# Building a minibinder for an AbrB/MazE/SpoVT family protein

The target is an AbrB/MazE/SpoVT family DNA-binding domain-containing protein from Candidatus Lokiarchaeota archaeon.

Target sequence: MKDIVFLSVDSSGVLGFSIKQNVLDTLQLKWKELIEIEIFKEYKGQASFVLLRKIRKFGSSFGVSIPKKLVKELNFKKDESLQVDLRKPS

Starting design, an 80-residue minibinder: DESFEVEVETENGGLVELGFDPEDDDITIVVDGRKVSKEIRKVIKNIIKVVKKHPNDKKAIKKVLKKAAKEIAEILKELQ

Predicted starting complex, target first:
Amino acid sequence: MKDIVFLSVDSSGVLGFSIKQNVLDTLQLKWKELIEIEIFKEYKGQASFVLLRKIRKFGSSFGVSIPKKLVKELNFKKDESLQVDLRKPS
Amino acid sequence: DESFEVEVETENGGLVELGFDPEDDDITIVVDGRKVSKEIRKVIKNIIKVVKKHPNDKKAIKKVLKKAAKEIAEILKELQ
């Protein structure tokens, strides 16, 4: 599912984004399962890259965190918008 | 060390990064947008399978990620 997400910081201080429950239902994914995220941002000479992240609690809903290494390398910021494609793995 | 990170560069300039941080219950699998071989994709599918079966078993997840890093390294040697 292609979408635009906005990065936020949850109460634990982690940078990530929430995923709406209807998106999780459509993908047949739930808490603690892996979600595949293609992020359309240049990384190491490529126009996009793919993350697999464990779905966690994020604010009052569910979401994913961005790996701390990628936050530093790509300078991800709070309130930044990202173009993504959210998919069920395998 | 409780965490680990392995970065493997493919022959065609692609990248596979595997990481585990047990303090945050964080699994990182990064595959850049370049074509990744079918053999490496099979290794990644096995990681997904283990995490699906044992989502709270940090030792099993760490073990499968370490094994996957070795398998990917071996696959890349054979492609050279």

Every structure and binding effect described here is computed, not measured; plausible as they may be, they are only predictions.

## The first helix and the loop behind it

Q: Ile48 sits in the binder's first helix. What happens with I48L, which keeps the side chain greasy and the same size but moves its branch point?

A: The replacement is disfavored by the calculation, so Ile48 stays. The contacts cannot say why: neither the starting design nor this variant settles into a trustworthy position on the target. All that changes chemically is the shape of the side chain, so shape may matter here, but that is a guess.

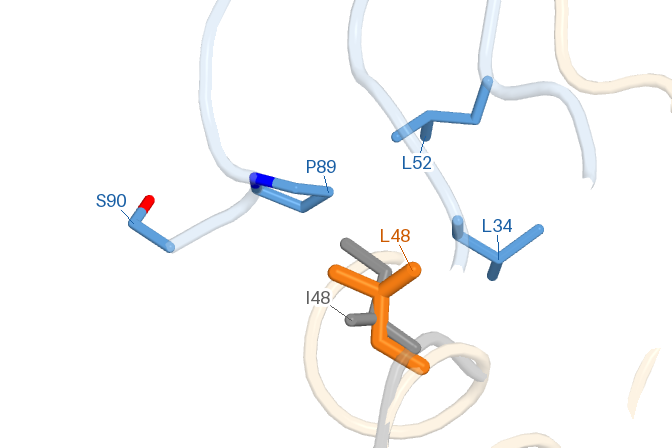
Close-up of I48L, with the old side chain in gray, the new one in orange and the target's Leu34, Leu52, Pro89 and Ser90 in blue. Each close-up shows one of several predicted models, with close polar atoms joined by dashes; the text follows the consensus of the predictions, so the two can differ.

Q: K45L/N56Q changes the same helix and the loop that follows it. Lys45 gives up its positive charge for a greasy side chain, while Asn56 becomes its longer relative. Does the pair help?

A: The design scores below the parent sequence in the model, and neither edit is kept. With no reliable placement before or after, there are no contacts to compare. Losing the charge at position 45 is the larger chemical change, but the two edits were made together and cannot be told apart.

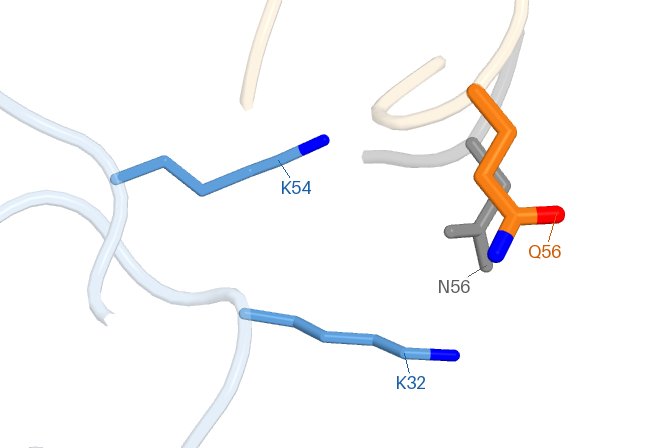
Close-up of N56Q, with the target's Lys32 and Lys54.

## The first and third strands

Q: E5M/I27Q swaps characters on two strands: an acid becomes greasy on strand 1, and a greasy residue becomes polar on strand 3. How does the design fare?

A: Predicted affinity falls, and the parent sequence is unchanged. Again the model offers no dependable pose for either version, so the contacts leave the result unexplained. Gln27 may be a poor substitute if position 27 needs a nonpolar side chain, though Met5 could equally be at fault.

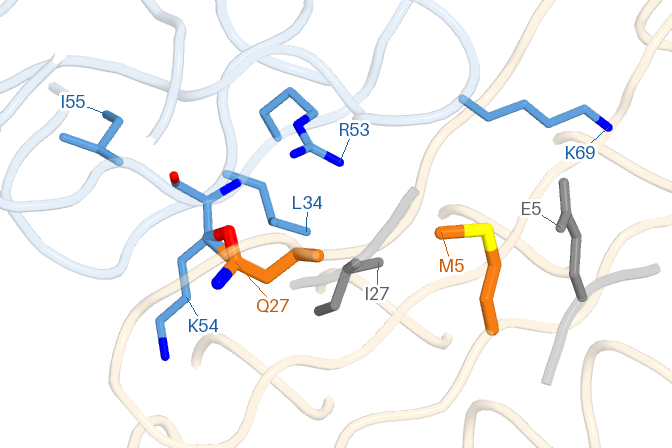
Close-up of E5M/I27Q, with the target's Leu34, Arg53, Lys54, Ile55 and Lys69.

Q: V30L/I48P combines a slightly larger greasy residue on strand 3 with a proline in the first helix. Is that an improvement?

A: The modelled interface deteriorates, and both positions revert. No firm contacts exist on either side of the comparison. Proline cannot supply the backbone hydrogen bond that a helix normally uses, so Pro48 may disturb the helix itself; what Leu30 contributes remains unknown.

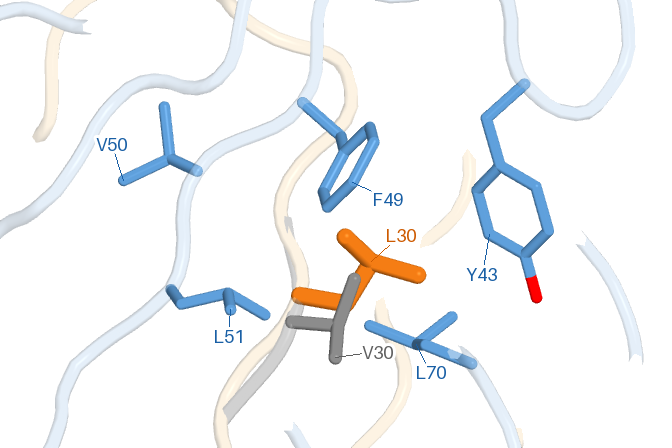
Close-up of V30L, with the target's Tyr43, Phe49, Val50, Leu51 and Leu70.

Q: V31I/D32P works at the end of strand 3. Val31 gains one carbon, and the acidic Asp32 becomes a rigid, uncharged proline. What does the model make of it?

A: The modelled interface improves, and both replacements are carried forward into a new parent sequence. The starting design had no clear placement; now Ile31 pairs backbone to backbone with the target's Val50, and Pro32 rests against the target's Tyr43 and Lys44. The nonpolar surface of proline may suit the Tyr43 ring, but the two edits share the credit.

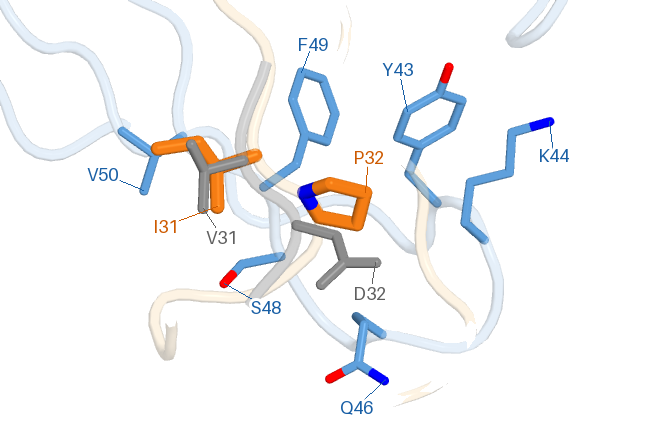
Close-up of V31I/D32P, with the target's Tyr43, Lys44, Gln46, Ser48, Phe49 and Val50.

Q: D25H/I29T changes the loop before strand 3 and the strand itself. Can a histidine replace the acid, and a small polar residue replace the isoleucine?

A: The pair is disfavored by the calculation, and the parent sequence stands. In the parent, Asp25 forms a salt bridge with the target's Lys54, while Ile29 lies against the target's Leu52 and shares a backbone-backbone hydrogen bond with it. The variant has no dependable pose. Histidine lacks the negative charge that Lys54 attracts, and threonine is more polar than Leu52 would favor; either could be responsible.

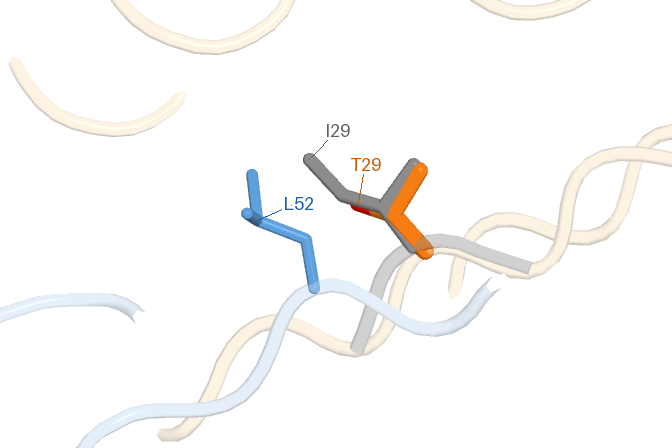
Close-up of I29T, with the target's Leu52.

Q: E5Q, on strand 1, keeps the side chain's size but removes its charge. Does that matter?

A: Hardly: the design scores level with the parent sequence, which is kept. Glu5 only grazes the target's Lys69, and so does Gln5. Elsewhere, the binder's Glu17 gains a salt bridge with Lys69 and its Leu15 touches the target's Lys44. With so light a contact at the start, there was probably little to lose.

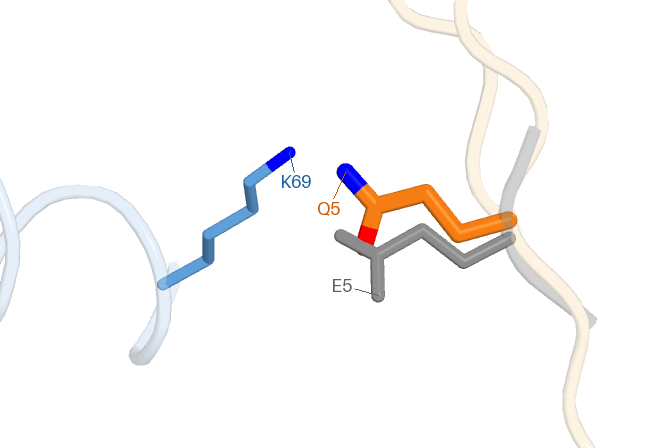
Close-up of E5Q, with the target's Lys69.

Q: E5D/I48M shortens the acid on strand 1 and puts a long, flexible greasy side chain in the first helix. What follows?

A: Predicted affinity falls, and neither edit is adopted. In the parent, Ile48 nestles among the target's Leu34, Leu52 and Pro89, while Glu5 makes only its faint contact with Lys69. Both are lost along with a reliable pose. Like leucine in the first design, methionine is greasy yet shaped differently, which hints that the pocket is particular about shape; Asp5 clouds the inference.

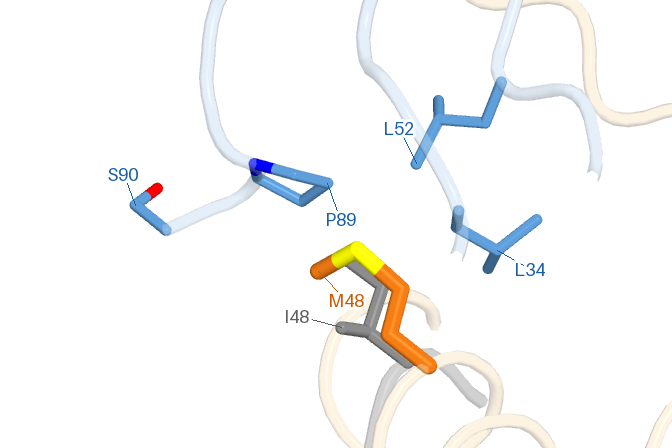
Close-up of I48M, with the target's Leu34, Leu52, Pro89 and Ser90.

## The acidic loop and its neighbors

Q: D26E/V51L lengthens two side chains, one acidic in the loop before strand 3 and one greasy in the first helix. Does the extra reach pay off?

A: Predicted affinity is essentially unchanged, so the parent sequence remains. Asp26 has a salt bridge with the target's Arg53; Glu26 keeps it, adds one with Arg56 and hydrogen-bonds to Ser65. Leu51 touches the target's Leu34 just as Val51 did. The contacts do not explain why the additional ones bring no gain.

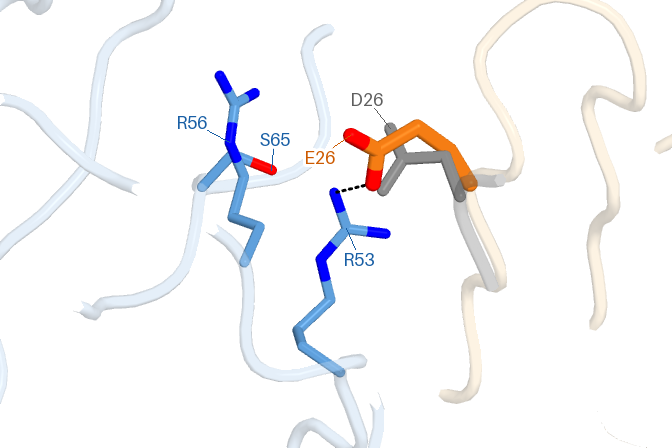
Close-up of D26E, with the target's Arg53, Arg56 and Ser65.

Q: T28D/G33K introduces an acid on strand 3 and a long basic side chain in the loop just after it. Do the new charges help?

A: The design scores below the parent sequence in the model, and both edits are dropped. Thr28 loses its hydrogen bond to the target's Arg53, though Asp28 still touches Pro67. Gly33 gives up a backbone-backbone hydrogen bond with the target's Ser48; Lys33 instead reaches Glu38 with a salt bridge and Gln46 through its backbone. Meanwhile the binder's Arg34 loses its own bridge to Glu38, and Lys33 sits near the target's Arg87, a like charge. The new bridge may therefore be more exchange than gain.

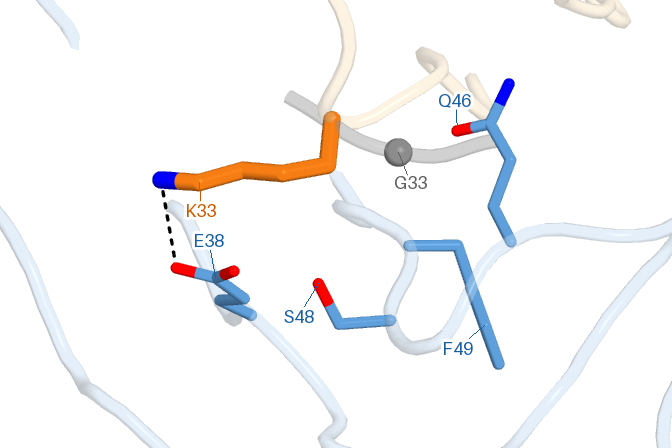
Close-up of G33K, with the target's Glu38, Gln46, Ser48 and Phe49.

Q: I27K/V30I places a positive charge on strand 3 and enlarges a greasy side chain three residues along. How large is the effect?

A: Large: the modelled interface deteriorates badly, and the parent sequence is retained. Ile27 lies against the target's Leu34 and Lys54, with its backbone hydrogen-bonded to Arg53, and Val30 touches Tyr43 and Leu70. None of this survives in a dependable pose. A lysine beside Leu34 and the positively charged Lys54 looks unsuitable, but Ile30 may also contribute.

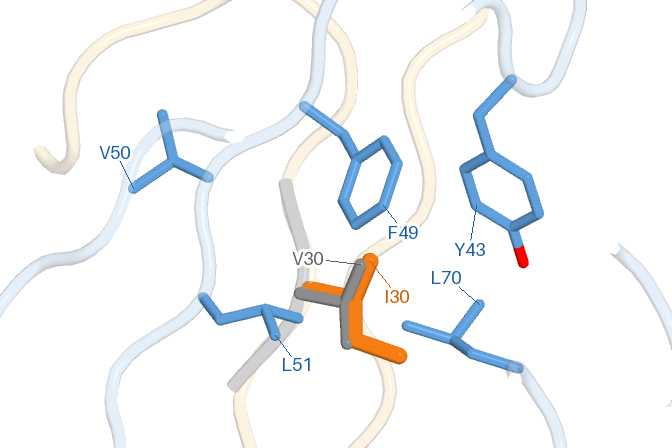
Close-up of V30I, with the target's Tyr43, Phe49, Val50, Leu51 and Leu70.

## The second strand and the middle of the third

Q: E17M/I29M puts methionine on two strands, once for an acid and once for an isoleucine. Is a flexible greasy side chain acceptable in both places?

A: The pair is strongly disfavored by the calculation and goes no further. Glu17 hydrogen-bonds to the target's Tyr43, though it also sits near the like-charged Glu73; Met17 cannot make that hydrogen bond. At position 29, methionine replaces the compact side chain facing Leu52. The settled pose disappears, and the blame cannot be divided.

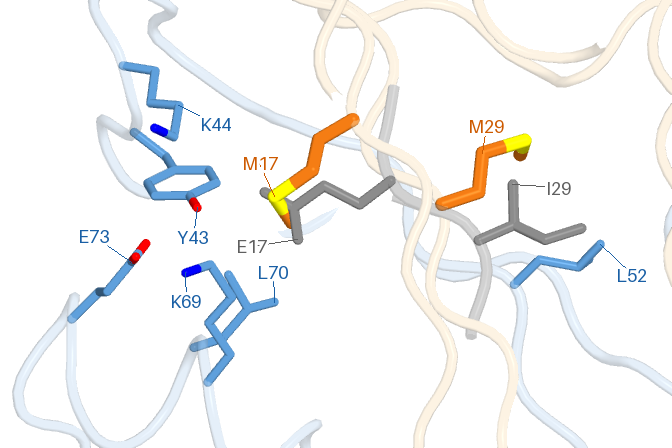
Close-up of E17M/I29M, with the target's Tyr43, Lys44, Leu52, Lys69, Leu70 and Glu73.

Q: D25A/I29W removes an acid from the loop and installs a large aromatic side chain on strand 3. Does the bulk make up for the lost charge?

A: Predicted affinity falls steeply, and the parent sequence holds its place. Ala25 cannot form the salt bridge Asp25 has with the target's Lys54. Tryptophan is far larger than the isoleucine beside Leu52 and may simply not fit. No reliable pose remains to show which loss counts more.

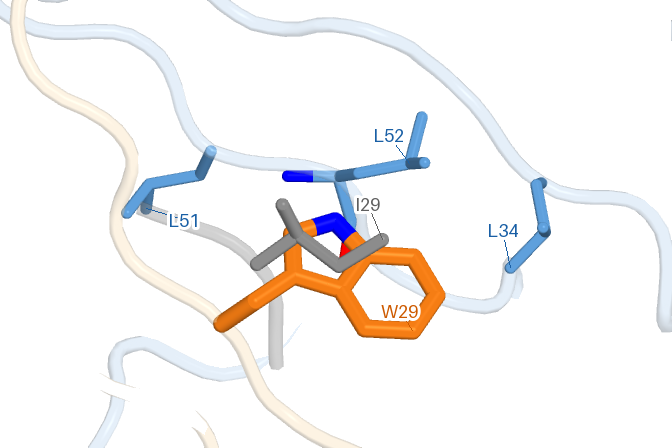
Close-up of I29W, with the target's Leu34, Leu51 and Leu52.

Q: E17S/D26W replaces two acids, one on strand 2 with a small polar residue and one in the loop with a bulky aromatic. Can the binder spare them?

A: The design scores far below the parent sequence in the model, and both acids stay. Asp26 has its salt bridge with the target's Arg53, and Glu17 its hydrogen bond to Tyr43; neither contact can be placed with any assurance in the variant. Tryptophan has no charge to offer Arg53, a likely but unproven cause.

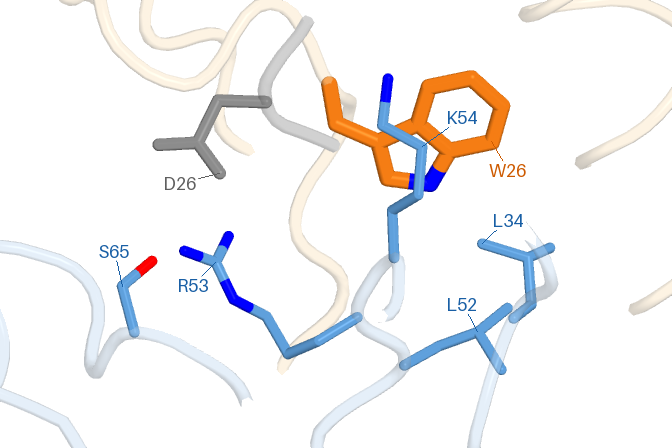
Close-up of D26W, with the target's Leu34, Leu52, Arg53, Lys54 and Ser65.

Q: D26E/P55Y brings back the longer acid in the loop, now with a tyrosine in place of the proline that follows the first helix. What changes?

A: The modelled interface deteriorates severely, and the parent sequence is kept. Pro55 makes a backbone hydrogen bond to the target's Lys54, and Asp26 bridges Arg53; the variant loses its dependable pose. Since Glu26 was harmless alongside V51L, suspicion falls on the much bulkier Tyr55, though no design tests it alone.

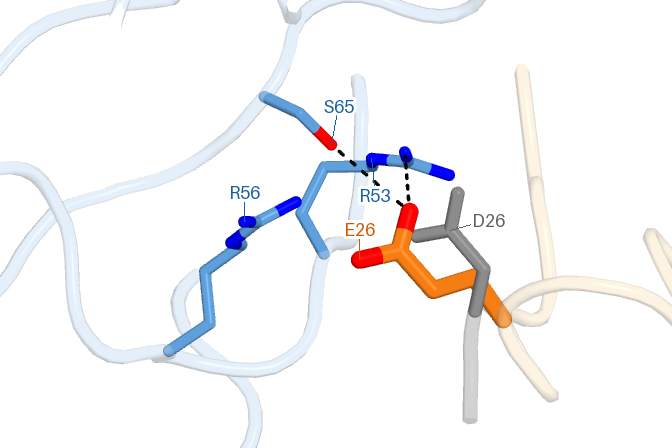
Close-up of D26E, with the target's Arg53, Arg56 and Ser65.

Q: I29V, made alone, trims one carbon from the strand 3 side chain that faces the target's Leu52. Does so small a cut register?

A: Very much so: predicted affinity rises by a wide margin, and Val29 joins the parent sequence. Its own contacts are the same as before, touching Leu52 and pairing with its backbone. The differences lie elsewhere: the binder's Glu5 now rests on Lys69, Leu15 on Lys44 and Glu17 on Tyr43, while Asp26 loses its bridge to Arg53. The slimmer side chain may let the binder sit better, but the contacts do not fully account for so large an effect.

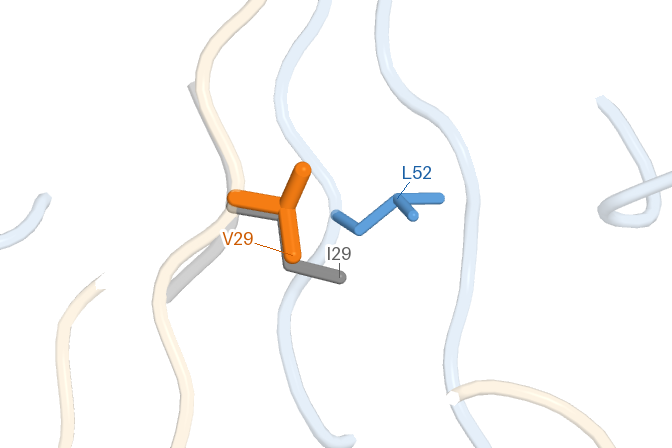
Close-up of I29V, with the target's Leu52.

## The outer face of strands one and two

Q: E7R/L15F reverses a charge on strand 1 and adds an aromatic ring on strand 2. How do they do together?

A: The pair is favored by the calculation, and both replacements are carried forward. Glu7 had salt bridges with the target's Lys44 and Lys69; Arg7 instead bridges Glu73, at the price of sitting near Lys44. Phe15 covers Tyr43 as well as Lys44, and the binder's Glu9 gains a bridge to Lys44. Arg34 loses its contact with Glu38. The ring may suit Tyr43, but the two edits are not separated.

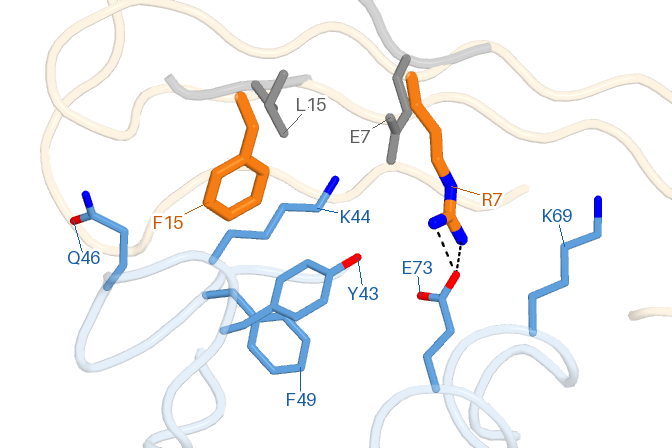
Close-up of E7R/L15F, with the target's Tyr43, Lys44, Gln46, Phe49, Lys69 and Glu73.

Q: G13F puts another aromatic ring on strand 2, this time where there was no side chain at all. Does it find a partner?

A: It does not, and the design scores below the parent sequence in the model, so Gly13 stays. Glycine brushed the target's Lys44 and Gln46; Phe13 has no lasting contact. The loop shifts too: Asp25 bridges Lys54 and Asp26 bridges Arg53, but Asp24 loses its links to Arg53 and to the backbone of Lys68. A bulky greasy group without a partner probably offers little.

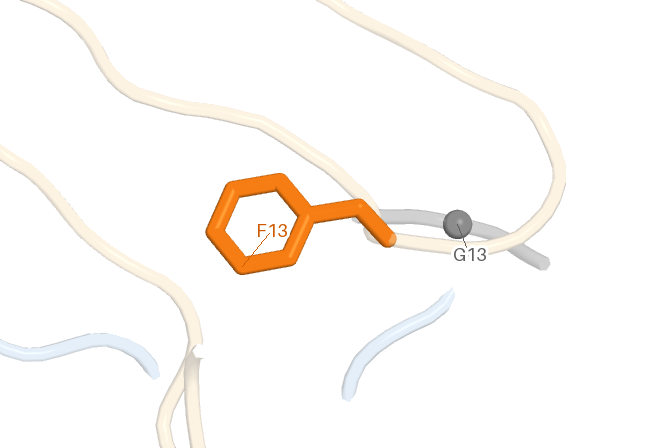
Close-up of G13F, with the old binder laid onto the new pose and no target residue near enough to be drawn.

Q: G33K/E74A tries lysine again after strand 3, now with a charge removed from the second helix. Does the new company change the result?

A: The modelled interface deteriorates sharply, and neither edit is kept. Lys33 again forms a salt bridge with the target's Glu38, and the backbone pairing of Gly33 with Ser48 is again lost. Position 74 has no lasting target contact in either version. The lost pairing may outweigh the new bridge, though Ala74 could act through the binder's own fold.

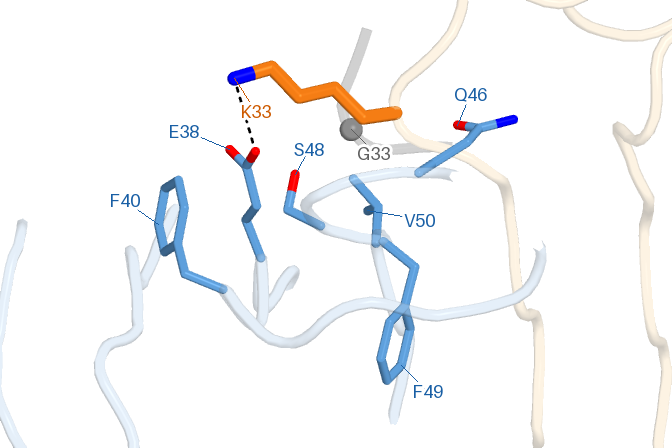
Close-up of G33K, with the target's Glu38, Phe40, Gln46, Ser48, Phe49 and Val50.

## The finished design

The best design is the parent sequence that came out of E7R/L15F. It differs from the start by E7R, L15F, I29V, V31I and D32P, is predicted to be far better, and has a confidently modelled interface.

Final design: DESFEVRVETENGGFVELGFDPEDDDITVVIPGRKVSKEIRKVIKNIIKVVKKHPNDKKAIKKVLKKAAKEIAEILKELQ

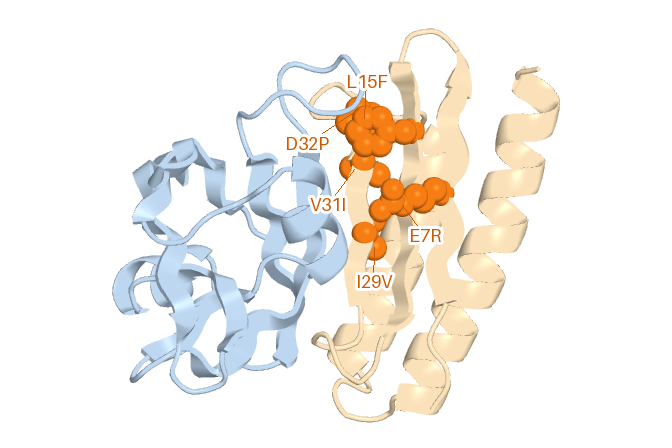
The whole complex, with the target in pale blue, the binder in pale orange and the side chains that differ from the start as orange spheres.

## What this target wants from a binder

The predictions favor a binder whose third strand runs along the target's own strand, with the backbones of Val29, Ile31 and Gly33 paired to Leu52, Val50 and Ser48. Position 29 wants a compact, greasy side chain: valine clearly beats isoleucine, while threonine, methionine and tryptophan all fared badly, each with a partner edit. Ile27 and Val30 also appear best left nonpolar and unenlarged, and Gly33 best left as glycine, since lysine failed twice despite reaching Glu38.

The loop before that strand should stay acidic, because Asp24, Asp25 and Asp26 face Arg53, Lys54, Arg56 and Lys68. Every design that removed one of these charges lost ground, though always with a second change; glutamate at 26 was tolerated once.

In the first helix, Ile48 fills a greasy patch formed by Leu34, Leu52 and Pro89, and leucine, methionine and proline were all disfavored there, only leucine on its own. On strands 1 and 2, acids at 5, 9 and 17 suit Lys69 and Lys44, with Glu17 also serving Tyr43, while Arg7 answers Glu73 and Phe15 covers Tyr43. The charge at position 5 seemed dispensable when tested alone, before its contact with Lys69 had strengthened.

What to avoid, on these predictions, is bulk without a partner, as at position 13, and new charges that cost the strand its backbone pairing.